Substitutions in a minibinder against MgsR

The target is the regulatory protein MgsR from Oceanospirillales, or possibly one domain of it.

Target sequence: MNLYGIPNCDTVKKARKWLTDQGVEFTFIDFKKSPPTVEQIKQWVDAAGIEVVLNKRGTTWRKLDDATKAITDESVLINLMSEQPSMIKRPIFEFNGQIEVGFTPDTQSALTI

Starting binder sequence: SEEEEREAKIRMVVIIIKAMASMISAALAEELMDFGKGQIAANPGVNAAQLYHLLMAKKEQLRAEHHHHQ

Co-folded model of the target and the binder:
Amino acid sequence: MNLYGIPNCDTVKKARKWLTDQGVEFTFIDFKKSPPTVEQIKQWVDAAGIEVVLNKRGTTWRKLDDATKAITDESVLINLMSEQPSMIKRPIFEFNGQIEVGFTPDTQSALTI
Amino acid sequence: SEEEEREAKIRMVVIIIKAMASMISAALAEELMDFGKGQIAANPGVNAAQLYHLLMAKKEQLRAEHHHHQ
Repeated sequence: MNLYGIPNCDTVKKARKWLTDQGVEFTFIDFKKSPPTVEQIKQWVDAAGIEVVLNKRGTTWRKLDDATKAITDESVLINLMSEQPSMIKRPIFEFNGQIEVGFTPDTQSALTI
Repeated sequence: SEEEEREAKIRMVVIIIKAMASMISAALAEELMDFGKGQIAANPGVNAAQLYHLLMAKKEQLRAEHHHHQ
């Protein structure tokens, strides 16, 4: 299992502890040290949808000018996320050829056998 | 500052062209880069949405011209 995020994010810390408590082996991948590629972000967007993967709640998105925020082209948005990984929703879990985005009751159910 | 704003617009041109990269040749990407820089120089008030539409329109114009010559 791969777990993507930012190590100082509280939700990511909770997800790492939860996986450890479940006895699940995982590799943690830091978005800032190992920025995801355009191809990888496209795979996440194709699987979960742009509205799920793009983090519009964070300061990085909110600091963009209104004209940039008005662009809806998914290829442009994927390239923006590659340039600024803090615009990617976290954590992301990758396992068994599927992904889960965020750390919610639904995500926890999906990750439980 | 004005220079920071110009540099941000150039970065947006790069991002928009990278989003096209699977659909265009390297030569066409260079022409679009030169076109985008020219638009920023001619209209310092141009915004990212306008640049996107200008680059998409120019891409289609140049692809049509290159297609007829290939």

All structures and effects on binding described here are inferred by computation, and none has been measured.

Step 1 is Y52K, in helix 3 of the binder. Tyr52 lies against the target's Asp73 and Val76 and forms a hydrogen bond with Asp73. The variant comes out far behind the starting design in the prediction, with no reliable placement on the target. Lysine could in principle pair with the aspartate, but its flexible chain is probably a poor substitute for a ring that supplies both packing surface and a well-positioned hydroxyl.

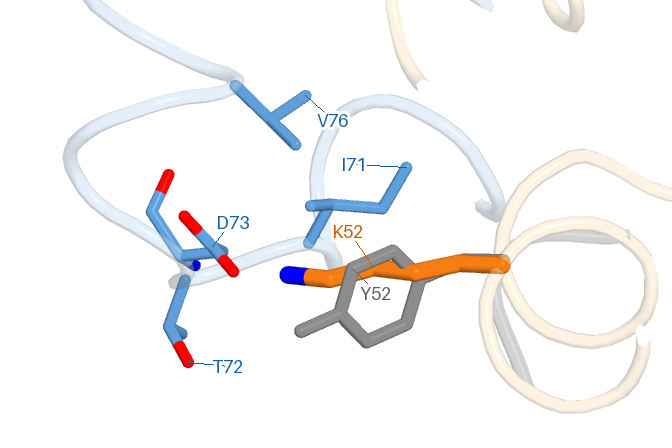
Y52K laid onto the earlier design's pose, with the old side chain in gray, the new one in orange and target residues Ile71, Thr72, Asp73 and Val76 in blue. Each close-up shows one of several predicted models, with close polar atoms joined by dashes; the text counts only contacts that most of the models share.

Step 2 combines K18H/A49M/Y52T. The binder's Lys18, in helix 1, forms a salt bridge with target Glu83, while in helix 3 its Ala49 grazes target Ala67 and its Tyr52 meets target Asp73 and Val76. Predicted binding is much weaker, and the pose is uncertain. Losing both the salt bridge and the aromatic ring is a plausible cause, though the three effects cannot be separated.

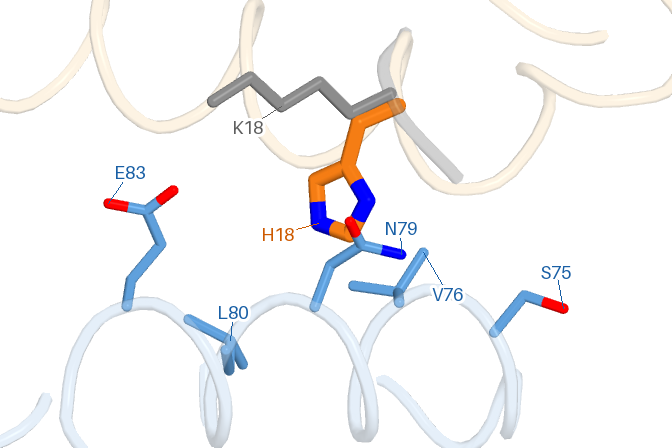
K18H laid onto the earlier design's pose, near target Asn79, Leu80 and Glu83.

Step 3 makes I15V in helix 1, where the binder's Ile15 nestles against target Asn79, Leu80 and Glu83. The substitution is predicted to destabilize the complex greatly. No dependable pose remains to inspect, but valine is just one carbon smaller, which suggests that this part of the target helix needs the full reach of isoleucine.

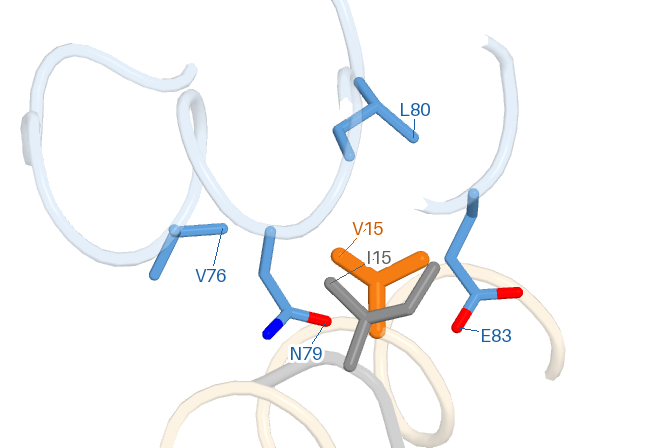
I15V beside target Val76, Asn79, Leu80 and Glu83.

Step 4 is I15Y/N47F/A49V. Along with Ile15, it replaces the binder's loop residue Asn47, which rests on target Ala67, and Ala49, which only brushes that residue. This variant falls far behind in the prediction and finds no clear binding position. Either new ring might crowd the interface, but no single substitution can be blamed.

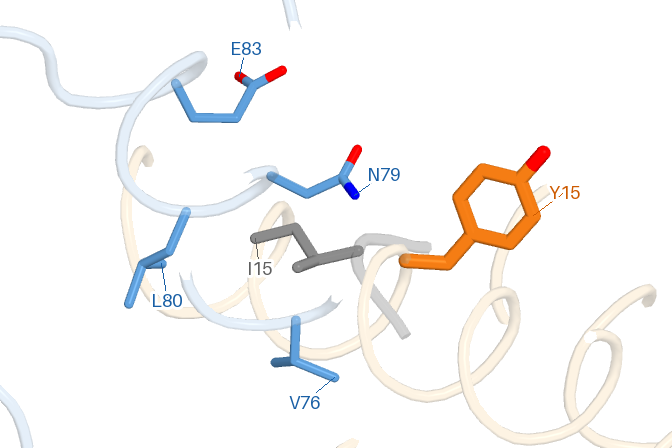
I15Y with target Val76, Asn79, Leu80 and Glu83.

Step 5 tries N47E alone, changing the binder's loop contact with target Ala67. Predicted binding is far weaker, and the binder cannot be placed with confidence. Glutamate adds both length and negative charge, and either might be awkward where the loop leads into helix 3.

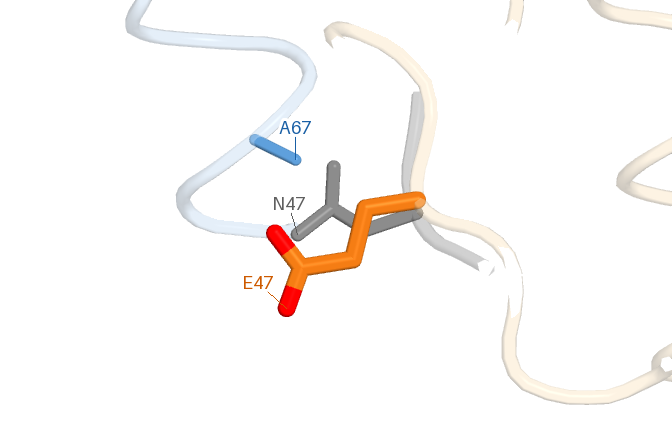
N47E next to target Ala67.

Step 6, K18R, replaces the binder lysine that pairs with target Glu83. It comes out behind in the prediction, without a trustworthy pose. Since the positive charge is retained, the different shape of arginine may be responsible in this background. The starting sequence is still the working design.

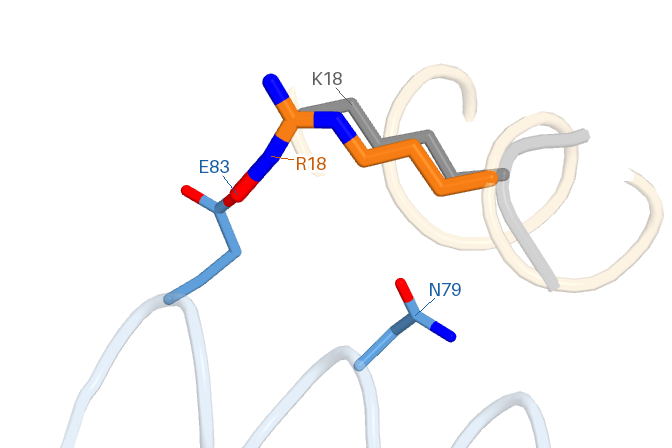
K18R with target Asn79 and Glu83.

Step 7 brings together V14R/L32A/A49L. The binder's Val14 in helix 1 and Leu32 in helix 2 have no consistent contact with the target, and its Ala49 just reaches target Ala67. Predicted binding is much stronger, and this variant becomes the working design. Arg14 forms a salt bridge with target Glu83, Leu49 spreads across target Ala67, Ala70 and Ile71, and Ala32 stays out of the interface. Elsewhere on the binder, Lys18 gains packing against target Asn79, and Tyr52 against target Ile71. Covering a nonpolar patch and adding a charge pair could both help, although this step does not apportion the gain.

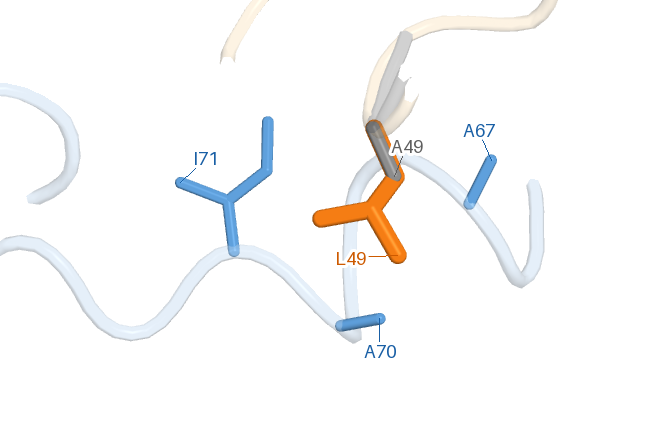
A49L with target Ala67, Ala70 and Ile71.

Step 8 applies N47Y to the new working design, at the loop asparagine lying against target Ala67. The substitution is predicted to destabilize the complex severely, and the pose becomes unreliable. A large ring may not fit here, or the loop may depend on the way asparagine can hydrogen-bond to nearby backbone.

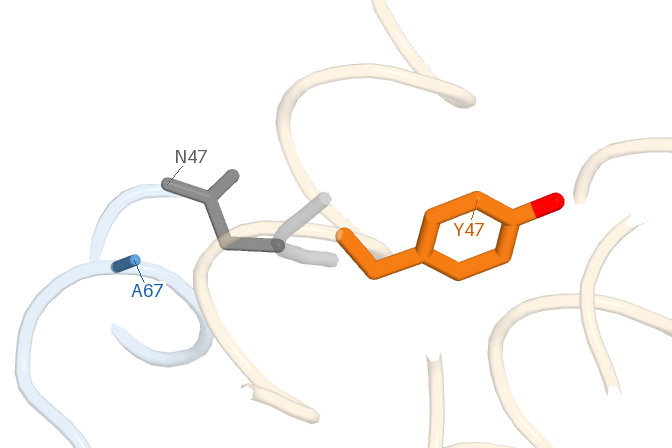
N47Y beside target Ala67.

Step 9 is L49W, at the binder leucine that covers target Ala67, Ala70 and Ile71. The variant comes out behind in the prediction. Tryptophan touches the same residues, so the contacts alone do not explain the difference. Its extra bulk seems to offer no advantage on this patch.

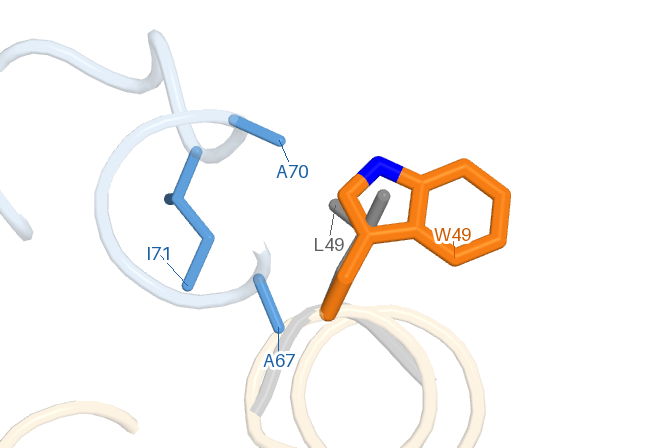
L49W against target Ala67, Ala70 and Ile71.

Step 10 makes M56R in helix 3, where the binder's Met56 has only a glancing contact with target Asp73. Predicted binding is weaker. Arginine remains just as peripheral and forms no salt bridge with the aspartate, while the binder's Lys18 loses its packing against target Asn79. Placing an opposite charge nearby is apparently not enough to make a useful pair.

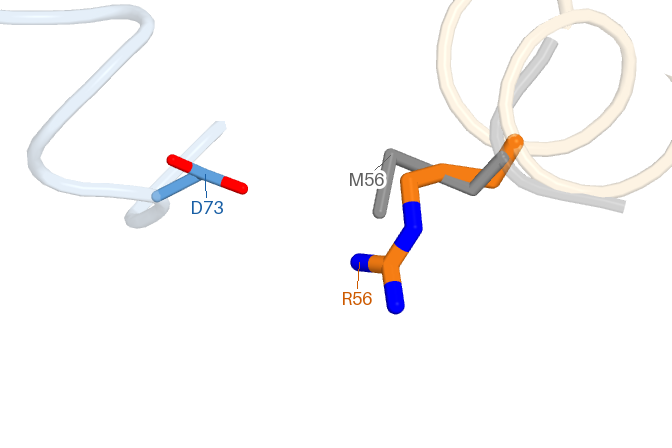
M56R near target Asp73.

Step 11 tests M23E, at a helix 1 position of the binder that makes no lasting contact with the target. It comes out ahead in the prediction and is carried into the working design. Glu23 makes no lasting contact either, so the interface offers no direct explanation. An effect on the binder's own helix or surface charge is possible.

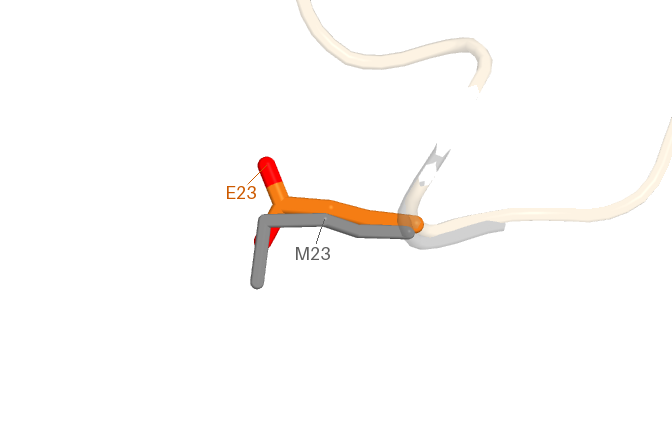
M23E, with no target residue close enough to be drawn.

Step 12 is M12Y, replacing the binder's helix 1 methionine that leans on target Thr68. Predicted binding is far weaker. Tyrosine still meets Thr68, so the drop cannot be traced to a lost partner. A broad, rigid ring may fit this space less comfortably than a chain that can bend.

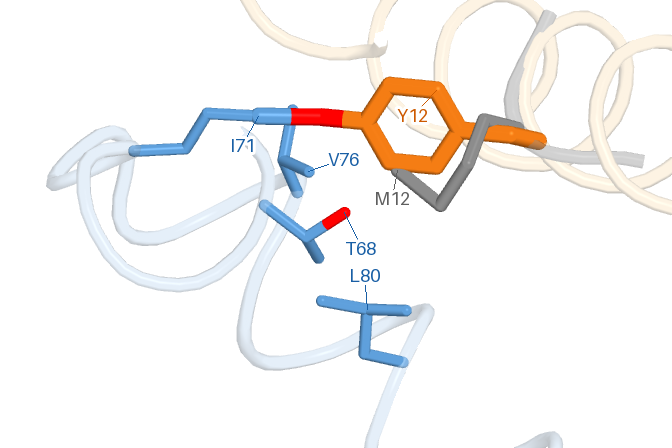
M12Y among target Thr68, Ile71, Val76 and Leu80.

Step 13 changes helix 1 with I15L/I16K/A19Y. The binder's Ile15 contacts target Asn79, Leu80 and Glu83, its Ile16 contacts target Val76, and its Ala19 sits against target Ser75 and Val76. The combination is predicted to destabilize the complex greatly, and no convincing pose emerges. It reshapes one side chain, puts a charge beside a nonpolar residue and adds a ring where a methyl group sat, any of which could disrupt close packing.

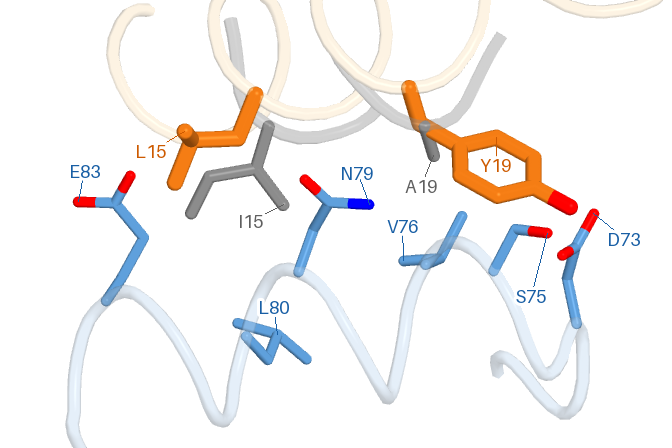
I15L and A19Y laid onto the earlier design's pose, with target Ser75, Val76, Asn79, Leu80 and Glu83.

Step 14 is E5D/K18R/N47D. On the binder, Glu5 in helix 1 has no regular target partner, Lys18 pairs with target Glu83, and Asn47 touches target Ala67. The variant comes out about level in the prediction and is not kept. Asp5 stays out of contact, Arg18 holds the salt bridge and lies against target Asn79, and Asp47 preserves the loop contact. Aspartate is close to asparagine in shape, which suggests that length mattered more than charge for glutamate in step 5. K18R was unfavorable alone in step 6, so its effect may depend on the background or be offset by its companions.

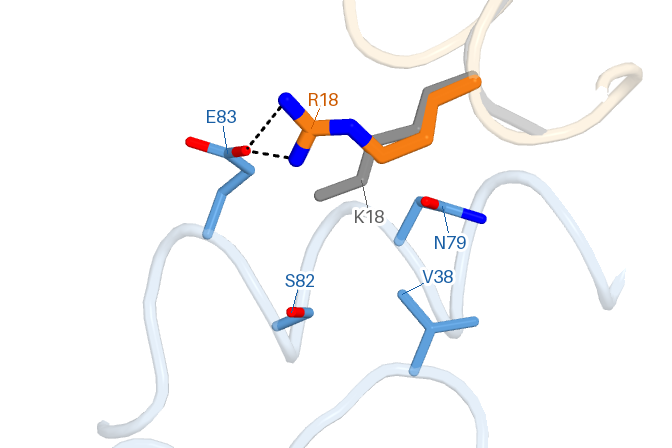
K18R with target Val38, Asn79, Ser82 and Glu83.

Step 15 introduces A48Q at the start of helix 3, where the binder's Ala48 sits against target Ala67 and Thr68. Predicted binding is essentially unchanged, and the working design keeps alanine. Glutamine retains target Ala67 and reaches target Asp65 but gives up Thr68, an exchange that appears to balance out.

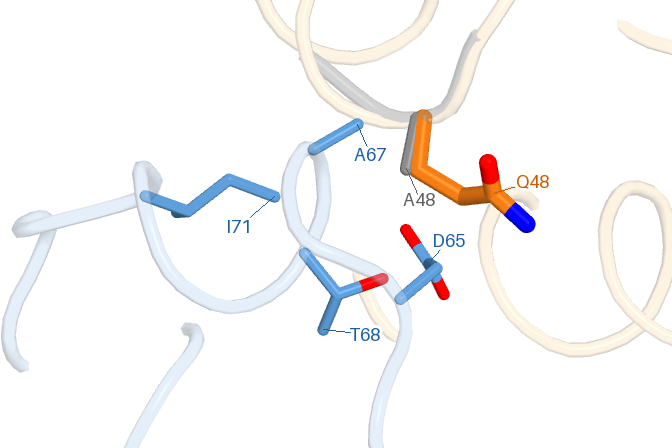
A48Q with target Asp65, Ala67, Thr68 and Ile71.

Step 16, L49A, returns the binder residue spanning target Ala67, Ala70 and Ile71 to its starting identity. The variant lands far behind in the prediction. Alanine reaches only Ala67, leaving the rest of that patch without this contact. Because the reversal isolates position 49, it supports leucine as a major contributor to the gain in step 7, probably through burial of nonpolar surface.

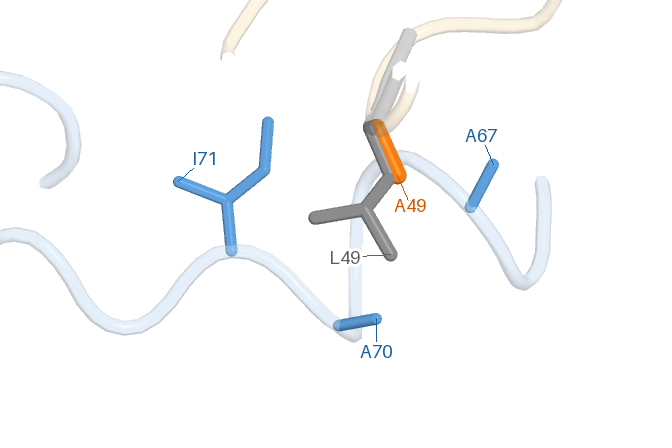
L49A opposite target Ala67, Ala70 and Ile71.

Step 17 tries M12I, again at the binder methionine resting on target Thr68. It is predicted to leave the stability of the complex about the same, and methionine stays. Isoleucine makes only light contact with target Thr68 and Leu80. Set beside the tyrosine result, this suggests that avoiding excess bulk matters more here than pressing closely on the threonine.

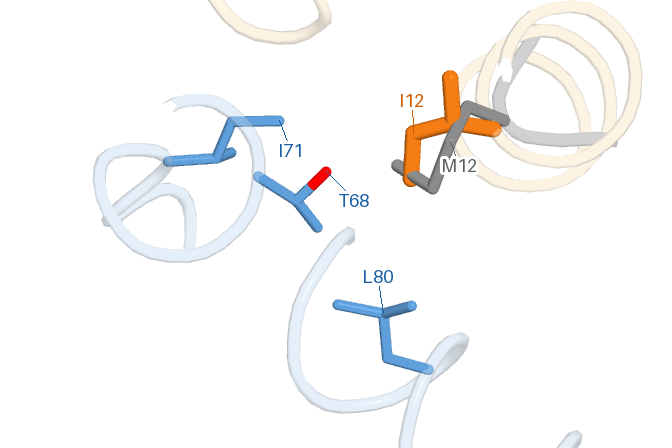
M12I near target Thr68, Ile71 and Leu80.

Step 18 repeats L49W, now in a binder carrying Glu23, with the leucine still covering target Ala67, Ala70 and Ile71. The two designs are roughly even in the prediction, and leucine is retained. Tryptophan again touches the same residues, and the contacts do not show why it fares differently than in step 9. The patch seems able to accept a larger nonpolar group without rewarding it.

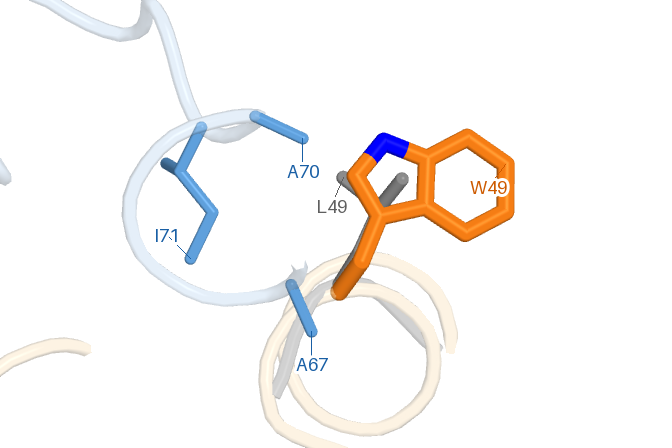
L49W with target Ala67, Ala70 and Ile71.

Step 19 is N47I, at the binder's loop contact with target Ala67. Predicted binding is much weaker, with no well-defined pose. Isoleucine branches close to the backbone and has no side-chain hydrogen-bonding group. Together with the other variants here, this points to a need for a short polar residue, perhaps to cap the start of helix 3.

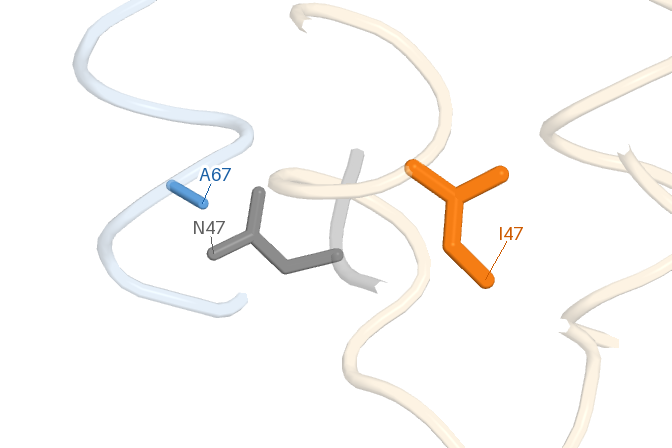
N47I alongside target Ala67.

The best design of the series is the working design from step 11, which carries V14R/M23E/L32A/A49L. Its predicted binding is much stronger than that of the starting design, and its interface is modelled with confidence.

Final binder sequence: SEEEEREAKIRMVRIIIKAMASEISAALAEEAMDFGKGQIAANPGVNALQLYHLLMAKKEQLRAEHHHHQ

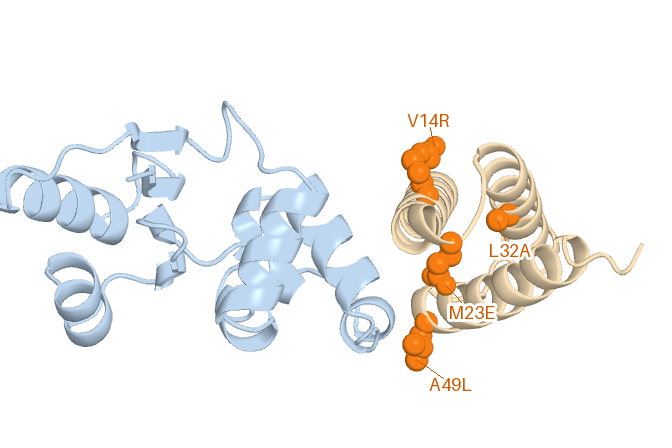
The whole final complex, with the target in pale blue, the binder in pale orange and the side chains that differ from the start as orange spheres.

The predictions favor a binder that covers the target surface from Ala67 to Glu83 with closely fitted, mostly nonpolar side chains, supported by polar contacts to target Asp73 and Glu83. On binder helix 3, they favor leucine at position 49 over the target's Ala67, Ala70 and Ile71, where alanine appears too small and tryptophan is at best equal. Position 52 is best left as tyrosine, which lies against target Ile71, Asp73 and Val76 and hydrogen-bonds to the aspartate. Position 48 accepts alanine or glutamine. In the preceding loop, position 47 favors asparagine, with aspartate tolerated in the one combination tried.

On binder helix 1, the predictions favor isoleucine at position 15 against target Asn79, Leu80 and Glu83, methionine or isoleucine at position 12, and a positive side chain at position 18 to pair with target Glu83. The binder's Ile16 and Ala19 meet target Val76 and are reasonable to preserve, though neither is tested alone. Its Glu23 improves predicted binding without a direct contact. The separate value of its Arg14 and Ala32 is unknown, and the Arg14 salt bridge seen in step 7 is not among the main contacts of the final model.

The binder changes that the predictions most clearly disfavor are shortening Ile15 or Leu49, replacing Tyr52 with lysine, placing tyrosine at position 12, and putting glutamate, tyrosine or isoleucine at position 47. Positive charges near target Asp73 are also best avoided, since predicted binding weakens with both lysine at position 52 and arginine at position 56.